Scientist: This site on a PKD domain-containing protein from Hymenobacter ginkgonis is mostly strand and loop, rich in threonine, serine and valine. How does a nanobody grip such small side chains and the backbone between them?

The target: TTSTTLVGSATDADGTISSYTWSQVSGPNTATFSSKTVAVPTISGLAVGNYIFSLVATDNLGLASQPAQVTVSVDQVGVS

The starting nanobody: QVQLQESGGGLVQAGGSLRLSCAASGSISSFIEWGWYRQAPGKQRELVAAIDSGGGTDYANSVKGRFTISRDNAANTVYLQMNSLKPEDTAVYYCNVQFPLSKLNIRIYWGQGTQVTVSS

Predicted starting complex, target first:
């Protein structure tokens, strides 16, 4: 199984980011988040296939961003 | 599309050395991580060594001091120098590269694997 790190950033909030909410939209299995509420979680248990994750950031005024989708594509691409 | 070509595996006596190569077709100069994993029969695939674009390295505890990862940017290749090999190093070794196409699009590529067999 493979792991990687997702990096959250504020893209459409107008202030200091106070919280993050990650979720998995799709994928060949359910990946494991180290935390769904931090800016930079580790995701693990990745199989070959395409994953889509969603991030919503909430600023210090309580305003939620538009959801951003993050795609992680895992491929076998070797040649002998 | 990126292709990975592993080479350098084979049969070697305990205490010997091998150098694995992973050459990439196409440019991957902005990678998150490029390195080697291994999988022995009946075991989970585990990280062996990885290098990032800035030259930072990470090694499994079981190989520290014996294995060295390096990169040749001109050849678009990473190498794993494996010294003082032990029978427990026997596994299929897989090249793996992770790079962002963008902040919102991460690619993770696996090679086909190359067998390393260390006889006692």

Colleague: Its CDR3 runs alongside a target strand, pairing backbone to backbone, and the framework that follows continues along the target's tail. Every structure and binding outcome here is computed, not measured. Numbering is sequential along each chain, with no antibody scheme. Mutations are always in the binder, and each trial is compared with the baseline, the best design so far.

Scientist: Take Leu104→Gly with Ile106→Asp, in CDR3. Both original residues make backbone hydrogen bonds to target Thr71, and Ile106 also pairs with Ser73 and packs on Val72. How would you classify the variant?

Colleague: Strongly affinity-reducing, by prediction, with no reliable pose. Glycine may loosen the strand while aspartate puts a charge against valine, but their effects can't be separated.

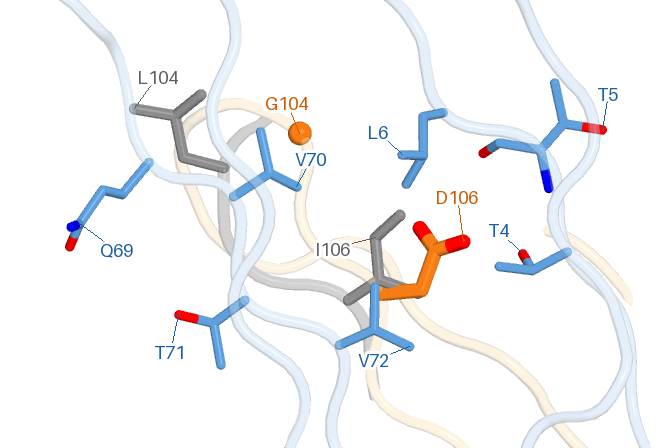
Ile106→Asp and Leu104→Gly overlaid on the earlier pose near target Thr71 and Val72, with old side chains gray, new ones orange and target residues blue. The close-ups each come from a single predicted structure, whose polar contacts are dashed; some don't hold up in repeat predictions, and the text doesn't count them.

Scientist: Is Leu104→Arg with Tyr109→Leu a gain of affinity? Tyr109, also in CDR3, rests on target Asp75 and Val77.

Colleague: Yes, predicted affinity improves, and this becomes the baseline. Arg104 keeps the backbone bond and adds packing on target Val70, while Leu109 retains the tyrosine's contacts. Binder Arg107 trades its hydrogen bond to Ser73 for a salt bridge with Asp75, and framework Gln3 and Gln5 leave target Val79. The added contacts may help, though neither mutation can take the credit alone.

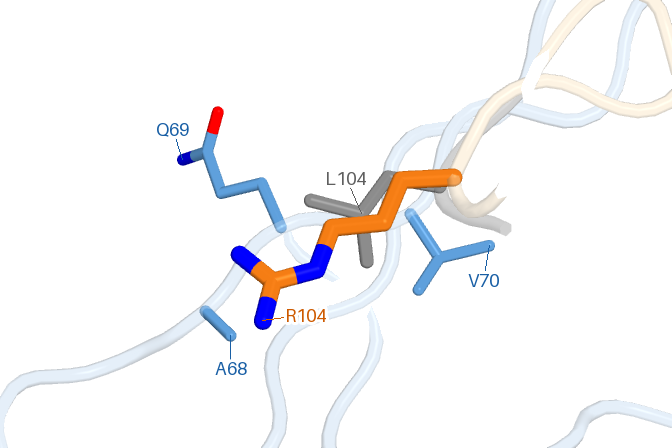
Leu104→Arg beside target Ala68, Gln69 and Val70.

Scientist: Does Ile106→Thr with Ile108→Leu hurt binding? Ile106 pairs with the target strand. Ile108 packs on target Thr2, Thr4, Val72 and Val74, and bonds to the backbone of Ser73 and Asp75.

Colleague: Yes, it hurts predicted binding. The backbone bonds survive and binder Asn105 gains a hydrogen bond to Thr71, but Leu108 loses Thr2 and Val72. Isoleucine's branching probably fits that hollow better, though threonine may share the blame.

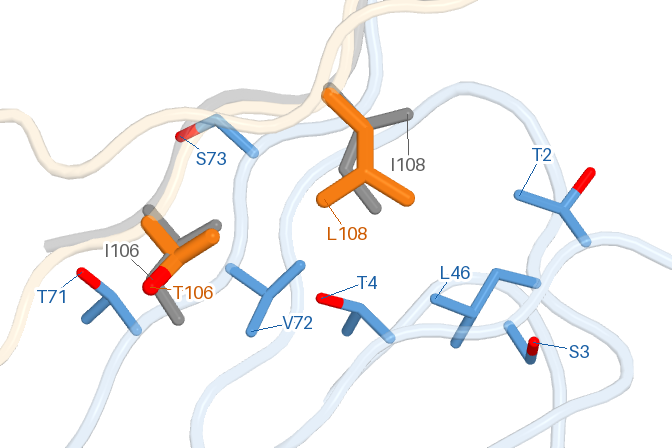
Ile108→Leu and Ile106→Thr near target Thr2, Thr4 and Val72.

Scientist: Gain, loss or no change from Asn96→Phe with Leu109→Tyr? Asn96, in CDR3, only grazes target Thr2, and Leu109 lies against Asp75 and Val77.

Colleague: A predicted loss. Phe96 finds no lasting contact, and Tyr109 touches what leucine did. Binder Gln3, Ile106 and Arg107 actually gain contacts, so the contacts don't explain the drop.

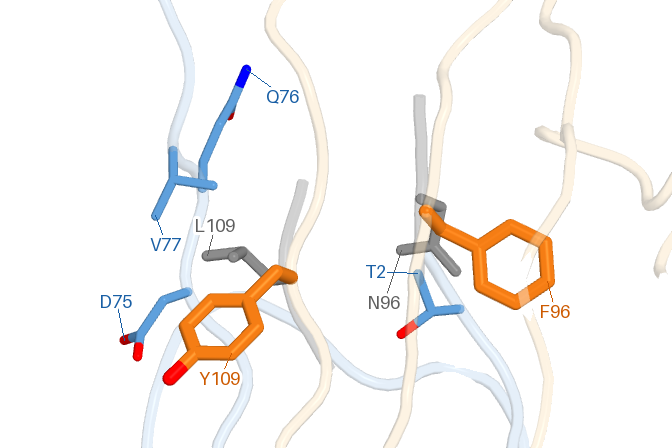
Leu109→Tyr and Asn96→Phe with target Thr2, Asp75 and Val77.

Scientist: Does Leu109→Tyr improve recognition alongside Ile106→Met, which replaces a residue paired with target Thr71 and Ser73?

Colleague: No, modelled recognition worsens. Met106 keeps the pairing and reaches Val72, and Tyr109 still covers Asp75 and Val77, but binder Arg107 loses its salt bridge. Tyrosine is common to this setback and the previous one, which makes it a suspect.

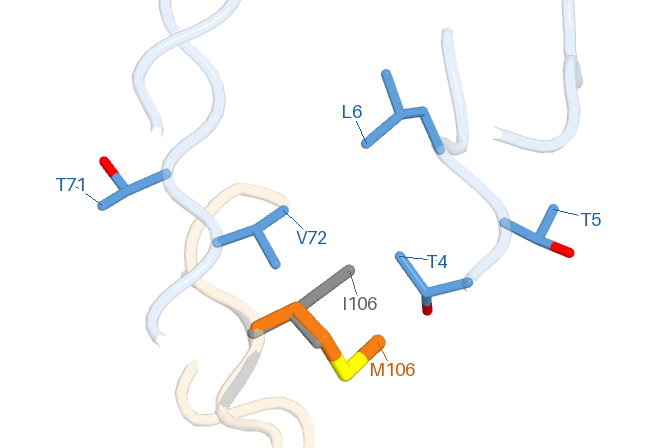
Ile106→Met near target Thr71 and Val72.

Scientist: Classify Arg107→Leu with Ile108→His. Arg107 has the salt bridge to target Asp75, and Ile108 sits among Thr2, Thr4, Val72 and Val74.

Colleague: Sharply affinity-reducing in the prediction, which finds no trustworthy pose. A polar ring probably suits that methyl-lined hollow poorly, although the salt bridge is removed too.

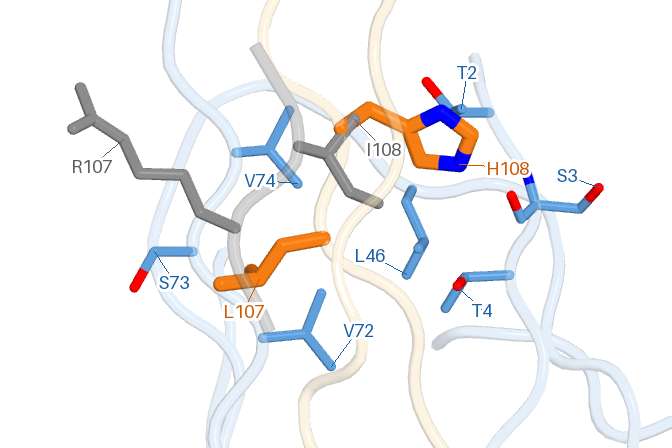
Ile108→His and Arg107→Leu overlaid on the earlier pose near target Thr4, Val72 and Val74.

Scientist: Is affinity gained with Thr57→Leu and Arg104→Leu? Thr57, in CDR2, has no stable target contact, while Arg104 packs on target Val70 and pairs with Thr71.

Colleague: No, predicted affinity is about the same, so the baseline stays. Leu57 remains off the target, and Leu104 loses Val70 but keeps the backbone bond. Arginine therefore seems dispensable, hinting that Leu109 mattered in the earlier gain.

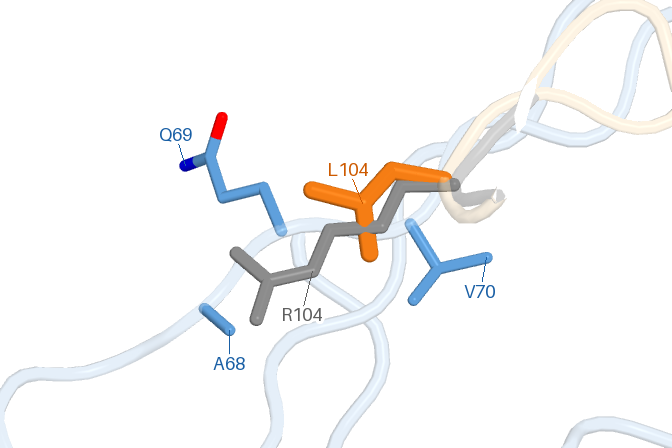
Arg104→Leu beside target Ala68, Gln69 and Val70.

Scientist: Does Gln98→Ala with Arg104→Ala hurt? Gln98, in CDR3, hydrogen-bonds to the target's Ser3 backbone and to Thr4, where it also packs. Arg104 touches Val70 and Thr71.

Colleague: Yes, predicted binding suffers badly, and no convincing pose emerges. Since position 104 tolerates leucine, I suspect the loss of glutamine's hydrogen-bonding amide, though alanine may also be too small at 104.

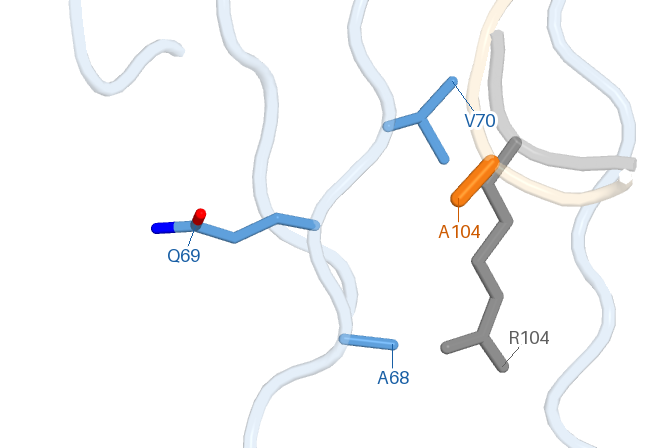
Arg104→Ala beside target Ala68, Gln69 and Val70.

Scientist: Gain, loss or no change from Arg104→Trp with Leu109→Thr? The outgoing side chains lie on target Val70 and on Asp75 and Val77, respectively.

Colleague: No real change is predicted, and neither is kept. Trp104 spreads over Ala68 and Val70, and binder Lys103 gains a hydrogen bond to target Ser9. Thr109 gives up Val77 but hydrogen-bonds to Asp75. These exchanges may simply balance.

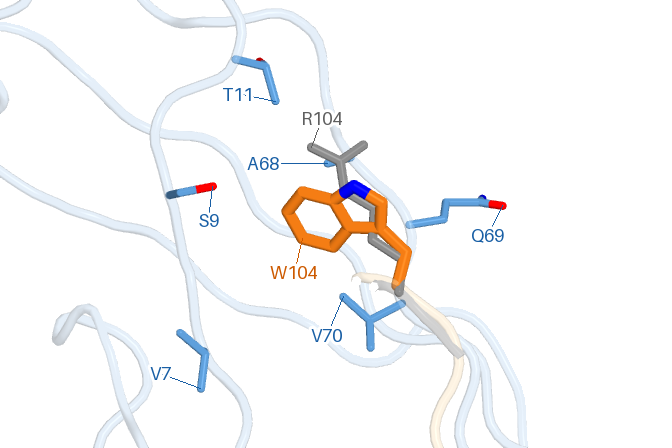
Arg104→Trp near target Ser9, Ala68 and Val70.

Scientist: Does Ile106→Met with Leu109→Val improve recognition? Again, Ile106 pairs with target Thr71 and Ser73, and Leu109 covers Asp75 and Val77.

Colleague: No, computed recognition worsens. Met106 packs on Val72, and binder Arg104 and Asn105 add hydrogen bonds to Thr71, but Val109 scarcely reaches its neighbours. Valine may be too short without threonine's hydroxyl to compensate, or methionine may carry the cost.

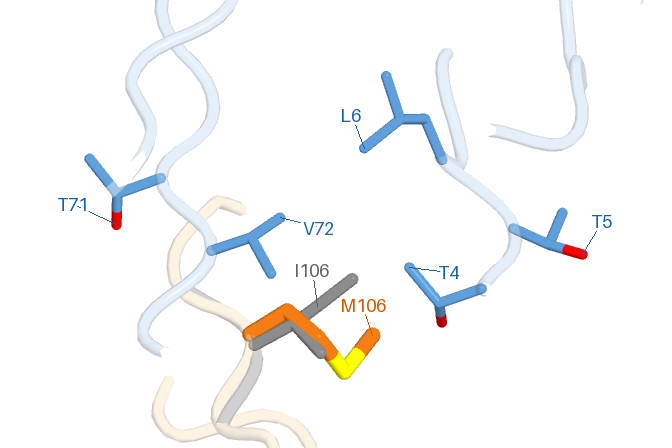
Ile106→Met near target Thr4, Thr71 and Val72.

Scientist: How would you classify Asn96→His with Leu109→His? Asn96 brushes target Thr2, and Leu109 has its Asp75 and Val77 packing.

Colleague: Affinity-reducing, as modelled. Both histidines keep those contacts, and binder Arg104 adds Ala68 and Gln69, so the cause isn't evident. Rings may suit 109 less well than leucine.

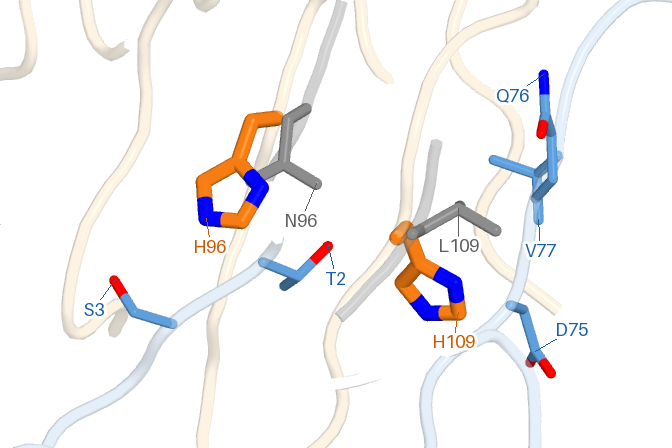
Leu109→His and Asn96→His with target Thr2, Asp75 and Val77.

Scientist: Is Asn105→Glu with Arg107→Ser a gain of affinity? Asn105 lightly touches target Thr71 and Ser73, and Arg107 forms the salt bridge with Asp75.

Colleague: Yes, predicted affinity improves, giving a new baseline. Glu105 only skims Thr71, and Ser107 skims Ser73. In the framework, Gln3 gains a hydrogen bond to the target's Gly78 backbone, and Gln112 pairs with Val77. The salt bridge is apparently expendable, and the binder may now sit better along the tail.

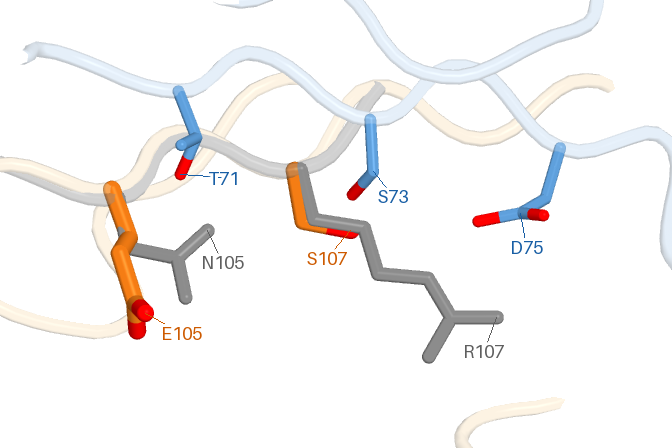
Arg107→Ser and Asn105→Glu facing target Thr71, Ser73 and Asp75.

Scientist: Does Ile106→Asp with Ser107→Asp hurt? In this baseline Ile106 packs on target Val72 besides pairing with the strand, and Ser107 is just touching Ser73.

Colleague: Yes, predicted binding falls steeply, with no dependable pose. As before, aspartate at 106 would bring charge to a hydrophobic spot, and Asp107 might also repel target Asp75.

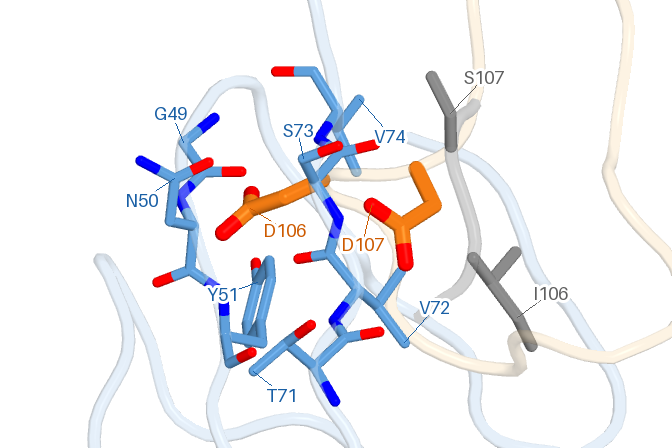
Ile106→Asp and Ser107→Asp overlaid on the earlier pose near target Val72 and Ser73.

Scientist: Gain, loss or no change from Ser30→Asn in CDR1 with Leu101→Arg in CDR3? Neither original residue steadily contacts the target.

Colleague: No change to speak of is predicted, and the baseline stands. Asn30 stays clear and Arg101 merely grazes target Ser73, probably too little to matter.

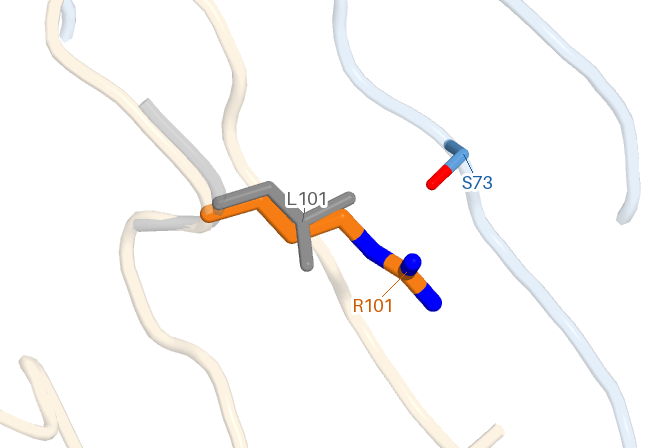
Leu101→Arg near target Ser73.

Scientist: Does Thr57→Leu with Pro100→Tyr improve recognition? Both Thr57 and CDR3's Pro100 lack a lasting target contact.

Colleague: Yes, modelled recognition improves, and both join the baseline. Leu57 still makes no contact and Tyr100 only brushes target Val7, which hardly explains it. Replacing proline might let the loop settle better, but that mutation isn't isolated.

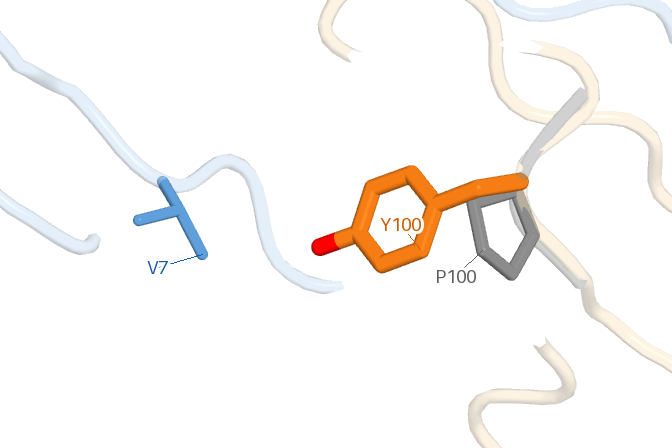
Pro100→Tyr near target Val7.

Scientist: Classify Ser30→Asn with Leu101→Arg on this new baseline, where both positions are still off the target.

Colleague: Neutral, by prediction, so they aren't adopted. Neither new side chain holds a contact, which suggests these positions lie outside the working interface.

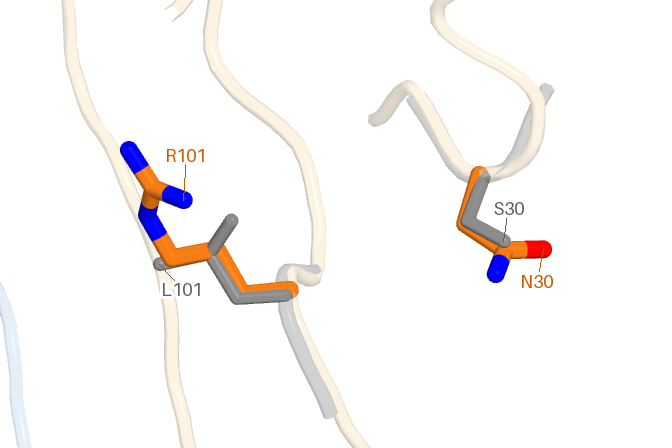
Leu101→Arg and Ser30→Asn, with no target residue close enough to draw.

Scientist: Is Glu105→Asn with Leu109→Tyr a gain of affinity? Glu105 skims target Thr71, and Leu109 now packs on Val77.

Colleague: No, it greatly reduces predicted affinity. Asn105 skims Thr71 too, and Tyr109 adds Asp75, but binder Gln3 loses its bond to Gly78. Undoing parts of earlier gains may unsettle the fit along the tail.

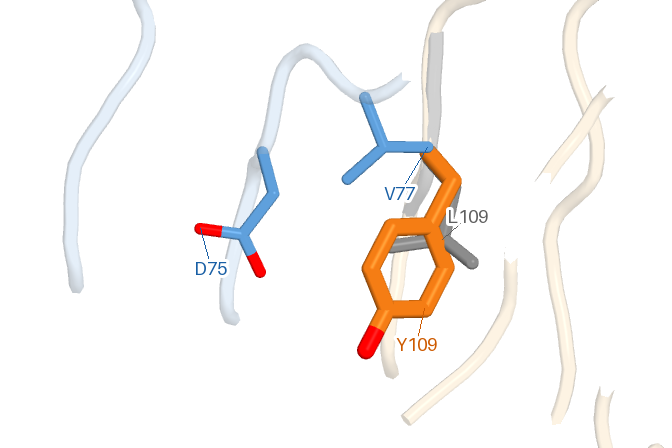
Leu109→Tyr against target Asp75 and Val77.

Scientist: Does Glu105→Ser with Ser107→Leu hurt? The current residues make only glancing contact with target Thr71 and Ser73.

Colleague: Yes, it hurts predicted binding severely. Ser105 hydrogen-bonds to Thr71 and Leu107 packs on Ser73, yet binder Gln3 again loses Gly78. This trial and the previous one both remove Glu105, so it may matter in a way its own contacts don't reveal.

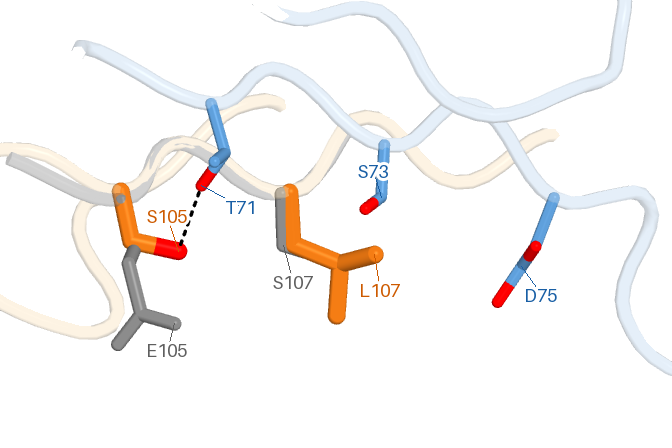
Ser107→Leu and Glu105→Ser facing target Thr71 and Ser73.

Scientist: Gain, loss or no change from Arg104→Leu with Ile106→Phe? Arg104 packs on target Val70 and Ile106 on Val72, both with backbone pairing.

Colleague: A predicted loss. Leu104 keeps the same contacts, while Phe106 stays paired and spreads across target Leu6, Val70 and Val72. Leucine at 104 was tolerated earlier, so the ring is the likelier cause, perhaps too bulky for a comfortable fit.

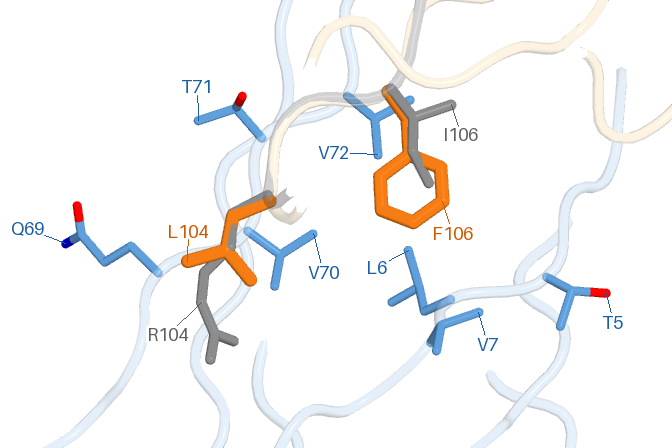
Ile106→Phe and Arg104→Leu near target Leu6, Val70 and Val72.

Scientist: Which design comes out best overall?

Colleague: The one carrying Thr57→Leu, Pro100→Tyr, Leu104→Arg, Asn105→Glu, Arg107→Ser and Tyr109→Leu. It is predicted to bind far better than the start, with moderate confidence in the interface.

Its sequence: QVQLQESGGGLVQAGGSLRLSCAASGSISSFIEWGWYRQAPGKQRELVAAIDSGGGLDYANSVKGRFTISRDNAANTVYLQMNSLKPEDTAVYYCNVQFYLSKREISILWGQGTQVTVSS

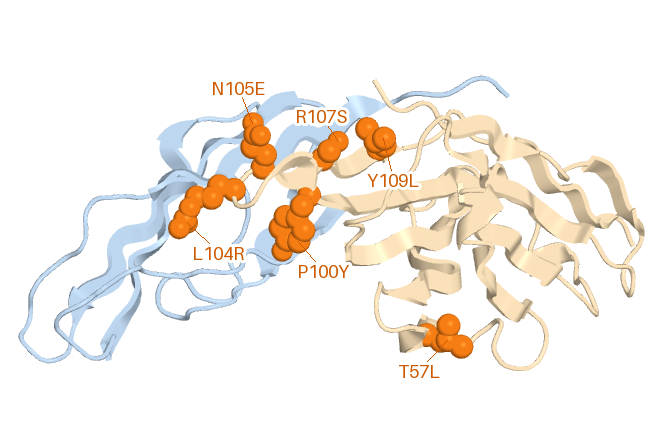
The final complex, with the target pale blue, the binder pale orange and side chains that differ from the start as orange spheres.

Scientist: So what does this target want from a binder?

Colleague: The predictions favor a strand that pairs binder positions 104, 106, 108 and 110 with target Thr71, Ser73, Asp75 and Val77. They favor isoleucine at 106 against Val72, and at 108 among Thr2, Thr4, Val72 and Val74. Gln98 supplies hydrogen bonds to Ser3 and Thr4. Framework Trp110, against Thr2 and Gln76, and Gln112, along the tail, extend the interface, though neither is varied.

Position 104 accepts arginine, leucine or tryptophan, while leucine is the best-supported choice at 109. Glu105 with a small Ser107 is favored, as is Tyr100 with Leu57, despite little direct contact. The predictions argue against aspartate or bulkier residues at 106, reshaping the side chain at 108, removing Gln98's amide and putting rings at 109, although all that evidence comes from paired mutations. Extra contacts alone are a poor guide here, since several variants add them and are still predicted to bind worse.